# Designing a minibinder against peptide deformylase

How can a small helical protein grip a surface that mixes greasy side chains, exposed backbone and charged loops? Burying nonpolar groups favors association, but any polar group stripped of water needs a new partner. Here the surface belongs to peptide deformylase from Candidatus Uhrbacteria, a member of the enzyme family that removes formyl groups from newly made proteins.

Target sequence: MILPIVTIPAALLRQQTKPLTKQELARKETQQLIDDMLETMPASHGIGLAAPQVNHSVRLTVIATDRKPLVVVNARIMQTSKDMENDEEGCLSIPGVYGTIPRHARIRVTFLDRKGKKITLRAQGLLARVFQHEIDHLDGILFVDRTNKFSTPITEEQRRTFVAHKNHNS

Starting binder, 81 residues: MSTIERIAELYEELIQLRDELNSLDSKERFRLKNKKKDLAAELFRELFKLLANEEEIENLSKSERKVFRKAFKFVARFLFI

Computed backbone of the complex, before any changes:
């Protein structure tokens, strides 16, 4: 099923998610959510999608790659490079807004796959950027928090939506 | 024509169009920018056909995977994260 995308200023986007237990991950409802997110991501023209963006406050994201999509459960960044890369980002939950965001060039991340198997992955370039963006969503952080360099003029109303509910999980 | 063959075709057309834009007057540049936008949108749709089909992605040849990666990287700056 293609799920509706949650947009700012929805409060759920600013909540810190709860990790899934292996029992919760194994539930039919969770496996169905994973399948729905894997369908929703490309249908929405995204290369990443976090569960809060589809109205679920769980520590789950899906990521498109130049290979099979990744299902990423309970992600944690273990190490980051010192060197940073600036590049443009947009977000399904902040329509019409793009900005230039510094991200760590390389990361080491640990997570569970959809079967509960522990994965440790070194990511660089675009994949590293997508992981950092999606993990921010799981912590209630939006890309507009990390930049003041936007590609289009930002209205005062948009700026108010950027900060709405921000201190709820900070 | 396969989805990966269409992707390769669109990618090459977009690269050629990007190169042409630098050499034209303002009126002709406007027309080519609109064509570029339309081609980028079509490339985006074709990439997502493959992204929606995990088995097809896994079965790409080495040369096809190179094409997919180039197109994916090129259009990724227009994609949502």
């Amino acid at each position: 099923m293609i799920l509706p995308i949650v947009t700012i200023p929805a409060a759920l986007l600013r909540q810190q998610t709860k990790p899934l237990t292996k029992q919760e991950l194994a539930r039919k409802e969770t496996q169905q959510l994973i399948d729905d997110m894997l369908e929703t991501m490309p249908a929405s023209h995204g290369i990443g999608l976090a569960a809060p963006q589809v109205n679920h406050s769980v520590r789950l994201t899906v990521i498109a790659t130049d290979r099979k999509p990744l299902v990423v459960v309970n992600a944690r960044i273990m190490q980051t490079s010192k060197d940073m890369e600036n590049d443009e980002e947009g977000c399904l939950s902040i329509p019409g807004v793009y900005g230039t965001i510094p991200r760590h060039a390389r990361i080491r991340v640990t997570f569970l796959d959809r079967k509960g198997k522990k994965i440790t992955l070194r990511a660089q370039g675009l994949l590293a950027r997508v992981f950092q963006h999606e993990i921010d969503h799981l912590d209630g952080i939006l890309f507009v928090d990390r930049t003041n360099k936007f590609s289009t003029p930002i209205t005062e109303e948009q700026r108010r939506t950027f900060v709405a509910h921000k201190n709820h999980n900070s | 024509m396969s989805t990966i063959e269409r992707i390769a075709e669109l990618y090459e057309e977009l690269i050629q169009l990007r190169d042409e834009l630098n050499s034209l007057d303002s009126k002709e540049r406007f027309r080519l920018k609109n064509k570029k936008k339309d081609l980028a949108a079509e490339l985006f749709r074709e990439l997502f056909k493959l992204l929606a089909n995990e088995e097809e992605i896994e079965n790409l040849s080495k040369s096809e995977r190179k094409v997919f990666r180039k197109a994916f990287k090129f259009v990724a700056r227009f994609l949502f994260i």

Every structure and binding outcome described here is computed, and none has been measured. Each candidate is built from and compared with the incumbent, the best design so far. All substitutions are in the binder.

## F72Y + L79Y + F80H

Binder Phe72 rests against target Ile47, Ala64, Thr65 and Leu126, Leu79 against Ile47, and Phe80 against Gly90, Cys91, Leu92 and Tyr98. What follows if all three become more polar aromatics?

Computed binding goes down sharply, and the starting design stays. No reliable complex emerges. Burying new polar groups may be costly, though no single substitution can be blamed.

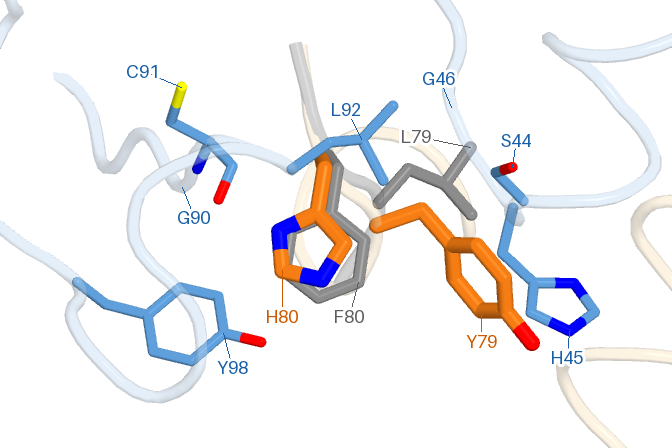
F80H and L79Y near target His45, Cys91 and Tyr98, with old side chains gray, new ones orange and target residues blue. Here and below, any dashes link polar atoms that lie close in one sampled model; some don't hold up in repeat predictions, and the text doesn't count them.

## A41H + R65Y + F80P

Binder Ala41 has no steady partner, Arg65 grazes target Asp66 and Arg67, and Phe80 supplements its packing with a backbone hydrogen bond to target Ile47. How do histidine, tyrosine and proline fare?

The set is predicted to be helpful and becomes the incumbent. His41 meets target His45, while Tyr65 remains peripheral. Pro80 keeps the backbone bond and contact with target Cys91 and Leu92. Its ring may stiffen the binder's tail, but the gain belongs to the whole set.

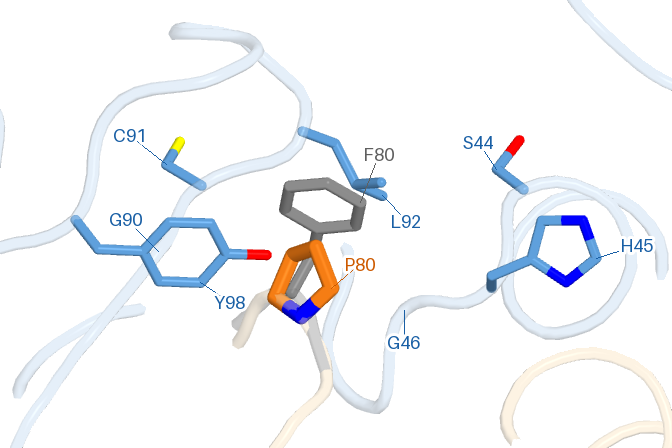
F80P beside target Gly90, Cys91, Leu92 and Tyr98.

## R45Y + L51E + F72Y + I81G

Binder Arg45 touches target His45, Leu51 touches Arg67, and Phe72 covers Ala64 to Asp66. Terminal Ile81 nestles among target Ile47, Glu89, Arg129, Val130 and His133. Can all four change?

The combination is predicted to be severely damaging and is dropped. Its placement is uncertain. Glycine would leave the terminal pocket unfilled, one plausible cause among several.

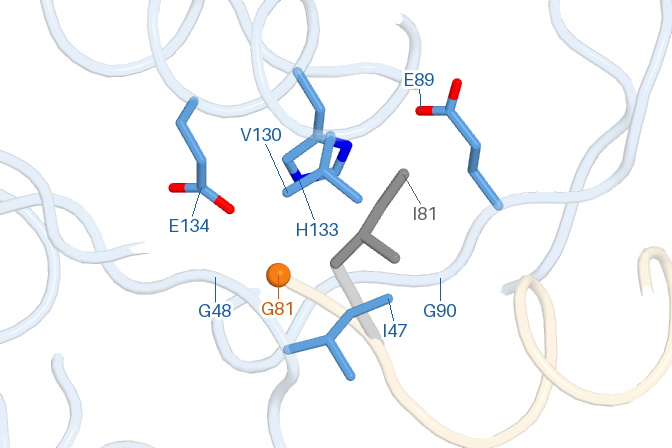
I81G amid target Ile47, Glu89, Val130 and His133.

## I57R

In the incumbent, binder Ile57 has no lasting target contact. What does a long, charged side chain do here?

Computed binding goes up, and Arg57 is carried forward. It hydrogen-bonds to the backbone of target Arg67, while binder Leu51 gains contact with Ala64 and Lys68. Arginine's reach and hydrogen-bond donors probably help, despite the loss of binder Glu54's salt bridge to target Lys68.

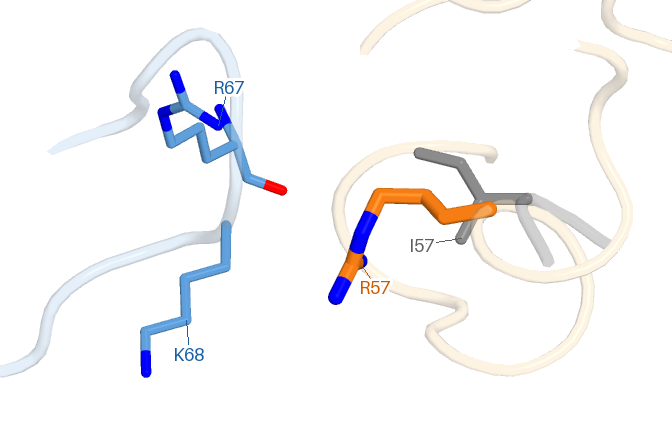
I57R beside target Arg67 and Lys68.

## F68L + F72D + K73L

Binder Phe68 brushes target Asp66, Phe72 lies across Ala64 to Asp66, and Lys73 forms a salt bridge with Asp66. What if both rings and the positive charge go?

This is predicted to be very harmful, so the incumbent stands. The model finds no dependable arrangement. Placing an acid near target Asp66 while removing its lysine partner could create repulsion.

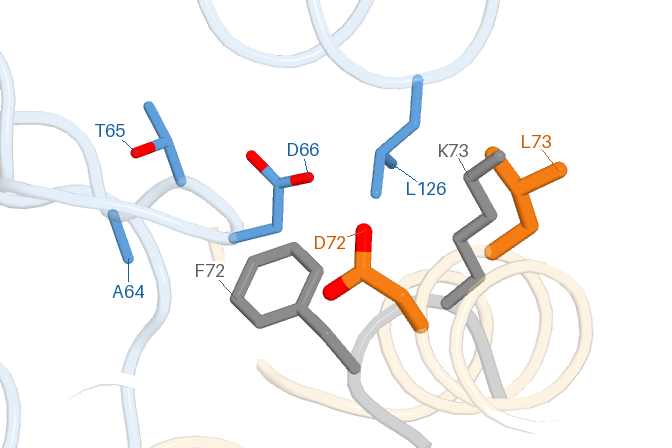
F72D and K73L near target Ala64, Thr65 and Asp66.

## H41T + A52W + P80Q

Binder His41 leans on target His45, Ala52 skims Pro69, and Pro80 contacts Ile47, Cys91 and Leu92. How does the interface respond to threonine, tryptophan and glutamine?

Computed binding falls steeply, and nothing is kept. Yet Trp52 reaches target Leu38, Met41 and Pro69, and Gln80 hydrogen-bonds to Tyr98 and the Cys91 backbone. Meanwhile, Thr41 hardly reaches target His45 and Arg57 loses its hydrogen bond. The new contacts may come at the expense of overall fit.

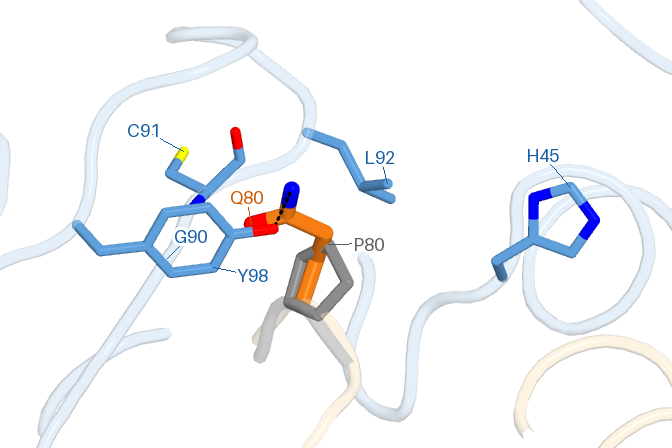
P80Q among target His45, Cys91, Leu92 and Tyr98.

## F44R + F68E + R69Q + F72M

Binder Phe44 covers target Pro42, His45 to Ile47, and Ala64. Phe68, Arg69 and Phe72 surround target Asp66, with Arg69 forming a salt bridge. What comes of replacing all four?

The changes are predicted to be highly damaging and are discarded. No convincing binding mode remains, perhaps because aromatic packing disappears just as an acid arrives near target Asp66.

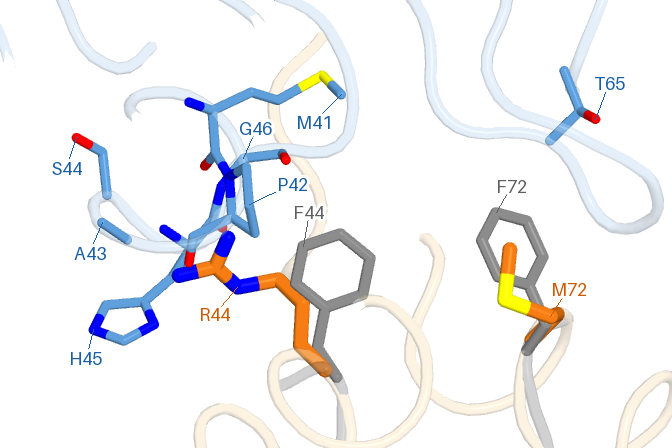
F44R and F72M, laid onto the earlier design's pose, near target Pro42, His45 and Thr65.

## F44I + R57E + F72S + K73Y

Binder Phe44 and Phe72 flank target Ala64, Arg57 bonds to the Arg67 backbone, and Lys73 pairs with Asp66. What is the effect of exchanging these rings and charges?

Computed binding drops heavily, leaving the incumbent in place. The docking is unresolved. Glutamate cannot donate arginine's hydrogen bond, and the smaller residues at 44 and 72 probably cover less surface.

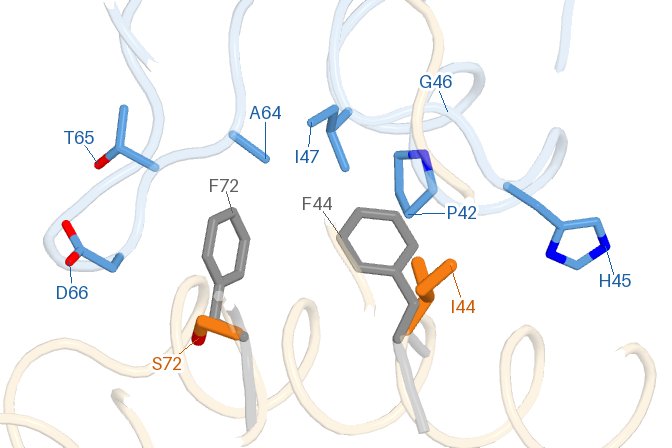
F44I and F72S, overlaid on the earlier design's pose, near target Ile47, Ala64 and Asp66.

## I81Y

Binder Ile81 fills the pocket lined by target Ile47, Val130 and His133, and bonds backbone to backbone with Gly90. How does tyrosine compare?

It is predicted to be harmless but no real improvement, so isoleucine stays. Tyr81 keeps those contacts, touches target Gly48, and hydrogen-bonds through its backbone to Leu92 and His133. The pocket apparently accepts either bulky residue.

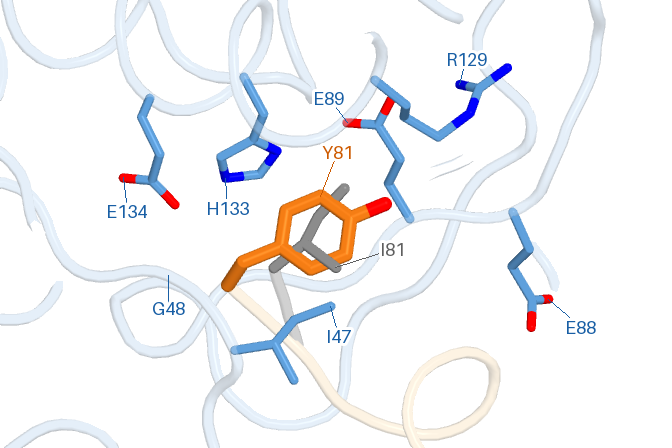
I81Y among target Ile47, Gly48, Arg129 and His133.

## F44M + L51I + R69K

Binder Phe44 spreads over the loop around target Gly46, Leu51 touches Ala64 and Arg67 to Pro69, and Arg69 pairs with Asp66 while lying near Arg67. What do these conservative substitutions do?

Together they are predicted to be strongly harmful and are not adopted. Met44 retains only target His45, Ile51 scarcely reaches Thr65, and Lys69 touches Asp66 without a salt bridge. Several simultaneous losses may loosen the interface.

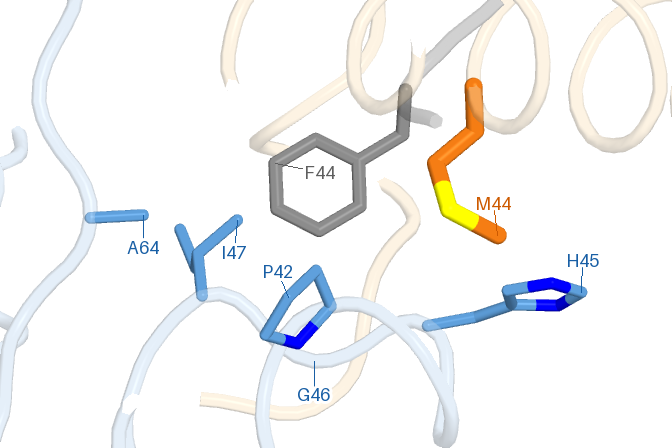
F44M near target Pro42, His45, Ile47 and Ala64.

## F48P + A76G + L79M + P80A

Binder Phe48 sits on target Met41, Pro42 and Ala64, while Ala76, Leu79 and Pro80 gather around Ile47. Where do these four substitutions lead?

Computed binding goes far down, and the incumbent remains. The binder cannot be placed with confidence. Proline and glycine both tend to destabilize helices, so the fold itself may suffer.

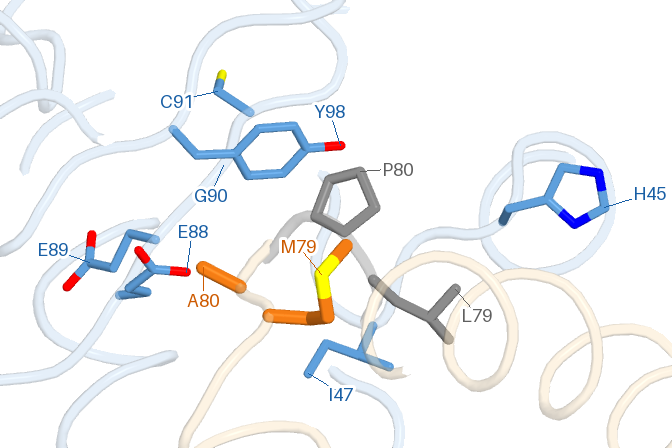
P80A and L79M near target His45, Ile47 and Cys91.

## F48A + F68L + F72L

Binder Phe48 and Phe72 approach target Ala64, and Phe68 lies at the edge of Asp66. What happens with smaller nonpolar residues?

The trio is predicted to be very damaging and is set aside. Ala48 keeps only target Pro42, Leu72 keeps only Asp66, and Leu68 stays marginal. Greasiness alone seems insufficient without the rings' size and shape.

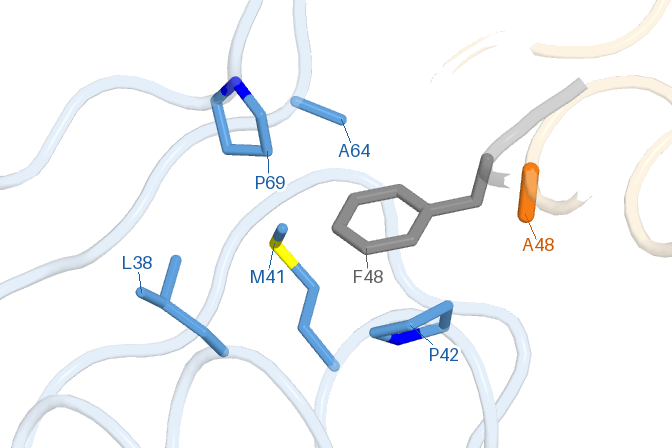
F48A facing target Met41, Pro42 and Ala64.

## F44M + A52H + F72Y + L79M

Binder Phe44 and Leu79 touch target Ile47, Ala52 grazes Pro69, and Phe72 covers Ala64 to Asp66. How does this mix of sulfur-containing and polar aromatic replacements perform?

Computed binding goes down, and the candidate is passed over. Tyr72 hydrogen-bonds to the backbone of target Ala64 and Thr65, and Met79 adds His45, but Met44 and His52 make only glancing contact. Lost packing, including Leu51's on target Ala64, may outweigh the new bonds.

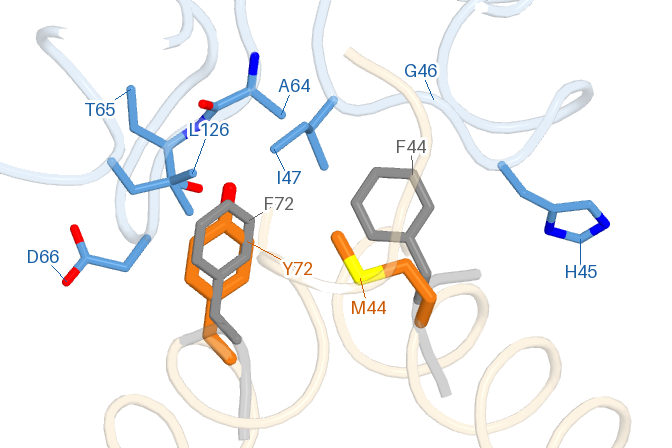
F72Y and F44M near target Ile47, Ala64 and Thr65.

## R45K + A52Y + R57D + F78E

Binder Arg45, Ala52 and Phe78 lightly brush target His45, Pro69 and Tyr98 respectively, while Arg57 bonds to the Arg67 backbone. What results from changing them together?

The set is predicted to be harmful, so the incumbent holds. None of the new residues finds a steady partner. Losing Arg57 is a reasonable suspect, since it helped when introduced alone.

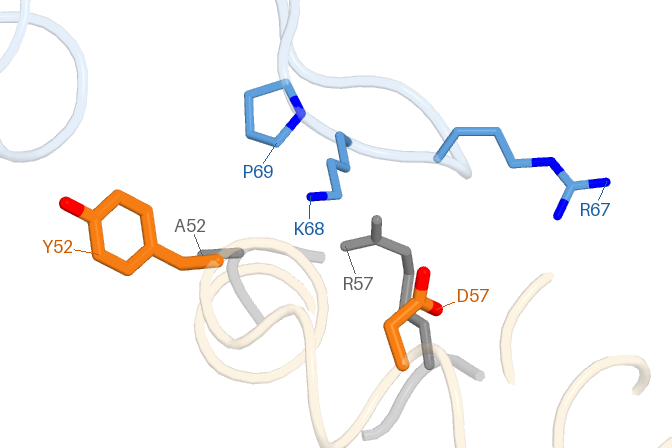
R57D and A52Y near target Arg67, Lys68 and Pro69.

## R45V + F72L + L79Y

Binder Arg45 skims target His45, Phe72 rests on Ala64 to Asp66, and Leu79 meets Ile47. How do valine, leucine and tyrosine serve?

Computed binding declines sharply, and the substitutions are dropped. Without a trustworthy complex, contacts cannot explain why, although Leu72 and Tyr79 each appeared in an earlier large loss.

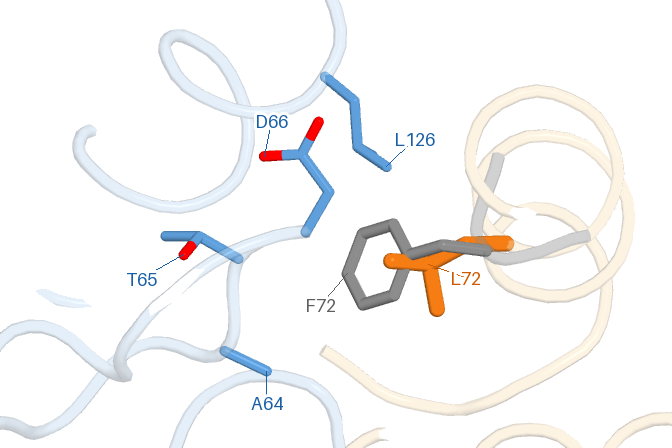
F72L beside target Ala64, Thr65, Asp66 and Leu126.

## A52Y + V75G + I81Y

Binder Ala52 just reaches target Pro69, Val75 has no steady contact, and Ile81 occupies the pocket by His133. What do two tyrosines and a glycine bring?

They are predicted to be advantageous, giving a new incumbent. Tyr52 lies against target Leu38, Pro42 and Pro69 and hydrogen-bonds to the Leu38 backbone. Tyr81 fills the pocket, Gly75 touches nothing steadily, and binder Phe44 loses much of its contact. Since Tyr81 alone was neutral, Tyr52 plausibly contributes, though its lack of contact in an earlier candidate suggests that context matters.

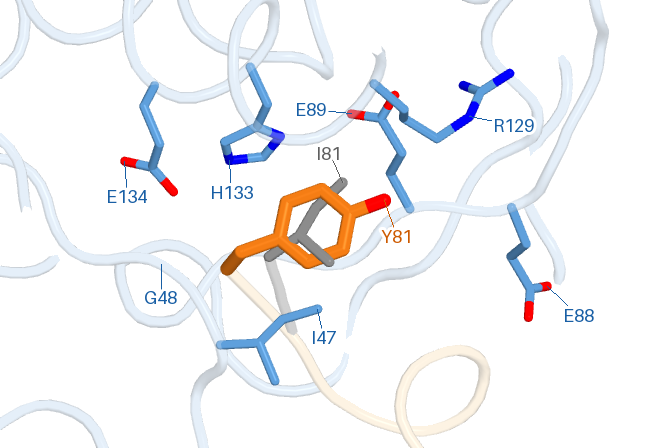
I81Y beside target Ile47, Glu89, Arg129 and His133.

## A40I + R45D + L51I + R69K

Binder Ala40 has no steady partner, Arg45 grazes target His45, Leu51 touches Ala64, Lys68 and Pro69, and Arg69 pairs with Asp66 near Arg67. How does this combination fare?

Computed binding goes up, and all four are kept. Asp45 and the existing His41 hydrogen-bond to target His45. Ile51 touches target Pro69, Lys69 touches Asp66, and Ile40 remains uninvolved. Arg57 trades its hydrogen bond for packing on target Arg67.

The bonds to His45 and less crowding of positive charge near Arg67 may explain the gain. L51I + R69K also appeared in a large loss alongside F44M, so their effect seems to depend on their neighbors.

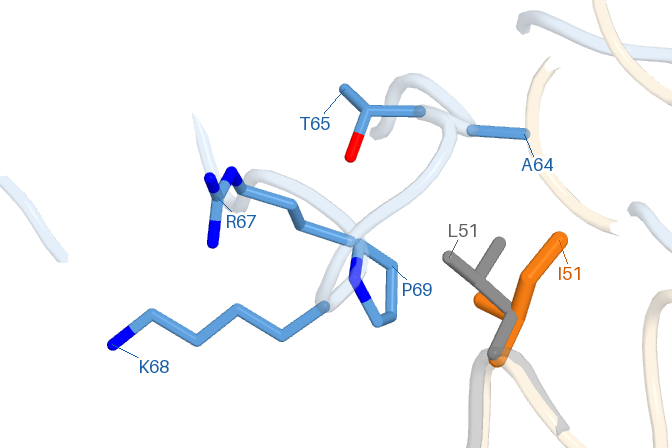
L51I near target Ala64, Lys68 and Pro69.

## The resulting design

That last candidate is the overall best, with a confidently modelled interface and predicted binding far better than the start's. It carries A40I + A41H + R45D + L51I + A52Y + I57R + R65Y + R69K + V75G + F80P + I81Y.

Final sequence: MSTIERIAELYEELIQLRDELNSLDSKERFRLKNKKKDLIHELFDELFKLIYNEEERENLSKSEYKVFKKAFKFGARFLPY

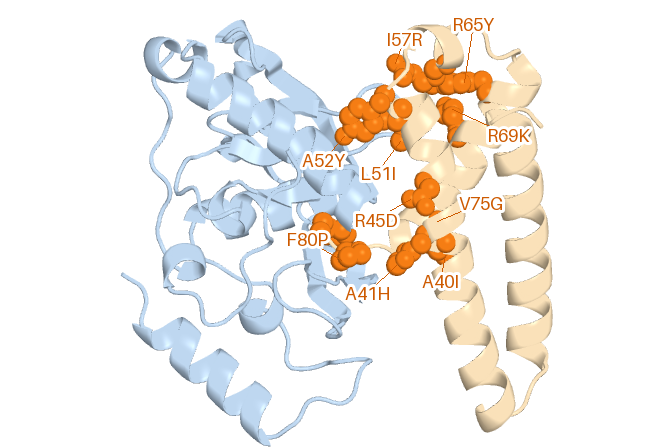
The whole final complex, with the target pale blue, the binder pale orange and side chains that differ from the start as orange spheres.

## What this target wants from a binder

The predictions favor a tail that hydrogen-bonds to the backbone of target Ile47 and Gly90, with leucine at binder position 79, proline at 80, and isoleucine or tyrosine at 81 filling the pocket by target Val130 and His133.

On the helices, they favor phenylalanine at binder positions 48 and 72, around target Ala64. Every candidate replacing either fared worse, although neither was changed alone. The same holds for Phe44, but its contacts fade in the final design, leaving its role unclear. Tyrosine at 52 suits the nonpolar patch of target Leu38, Pro42 and Pro69.

At the polar edges, the models favor hydrogen-bonding residues at binder positions 41 and 45 for target His45, arginine at 57 for the Arg67 loop, and a basic residue at 69 near Asp66. Binder Arg77 also pairs with target Asp87 in the final model.

The predictions argue against acids facing target Asp66 or at binder position 57, against shrinking the central rings or the terminal residue, and against proline within a contact helix. Most of these warnings come from combined substitutions. Extra hydrogen bonds are no guarantee of better computed binding, especially when existing packing is lost.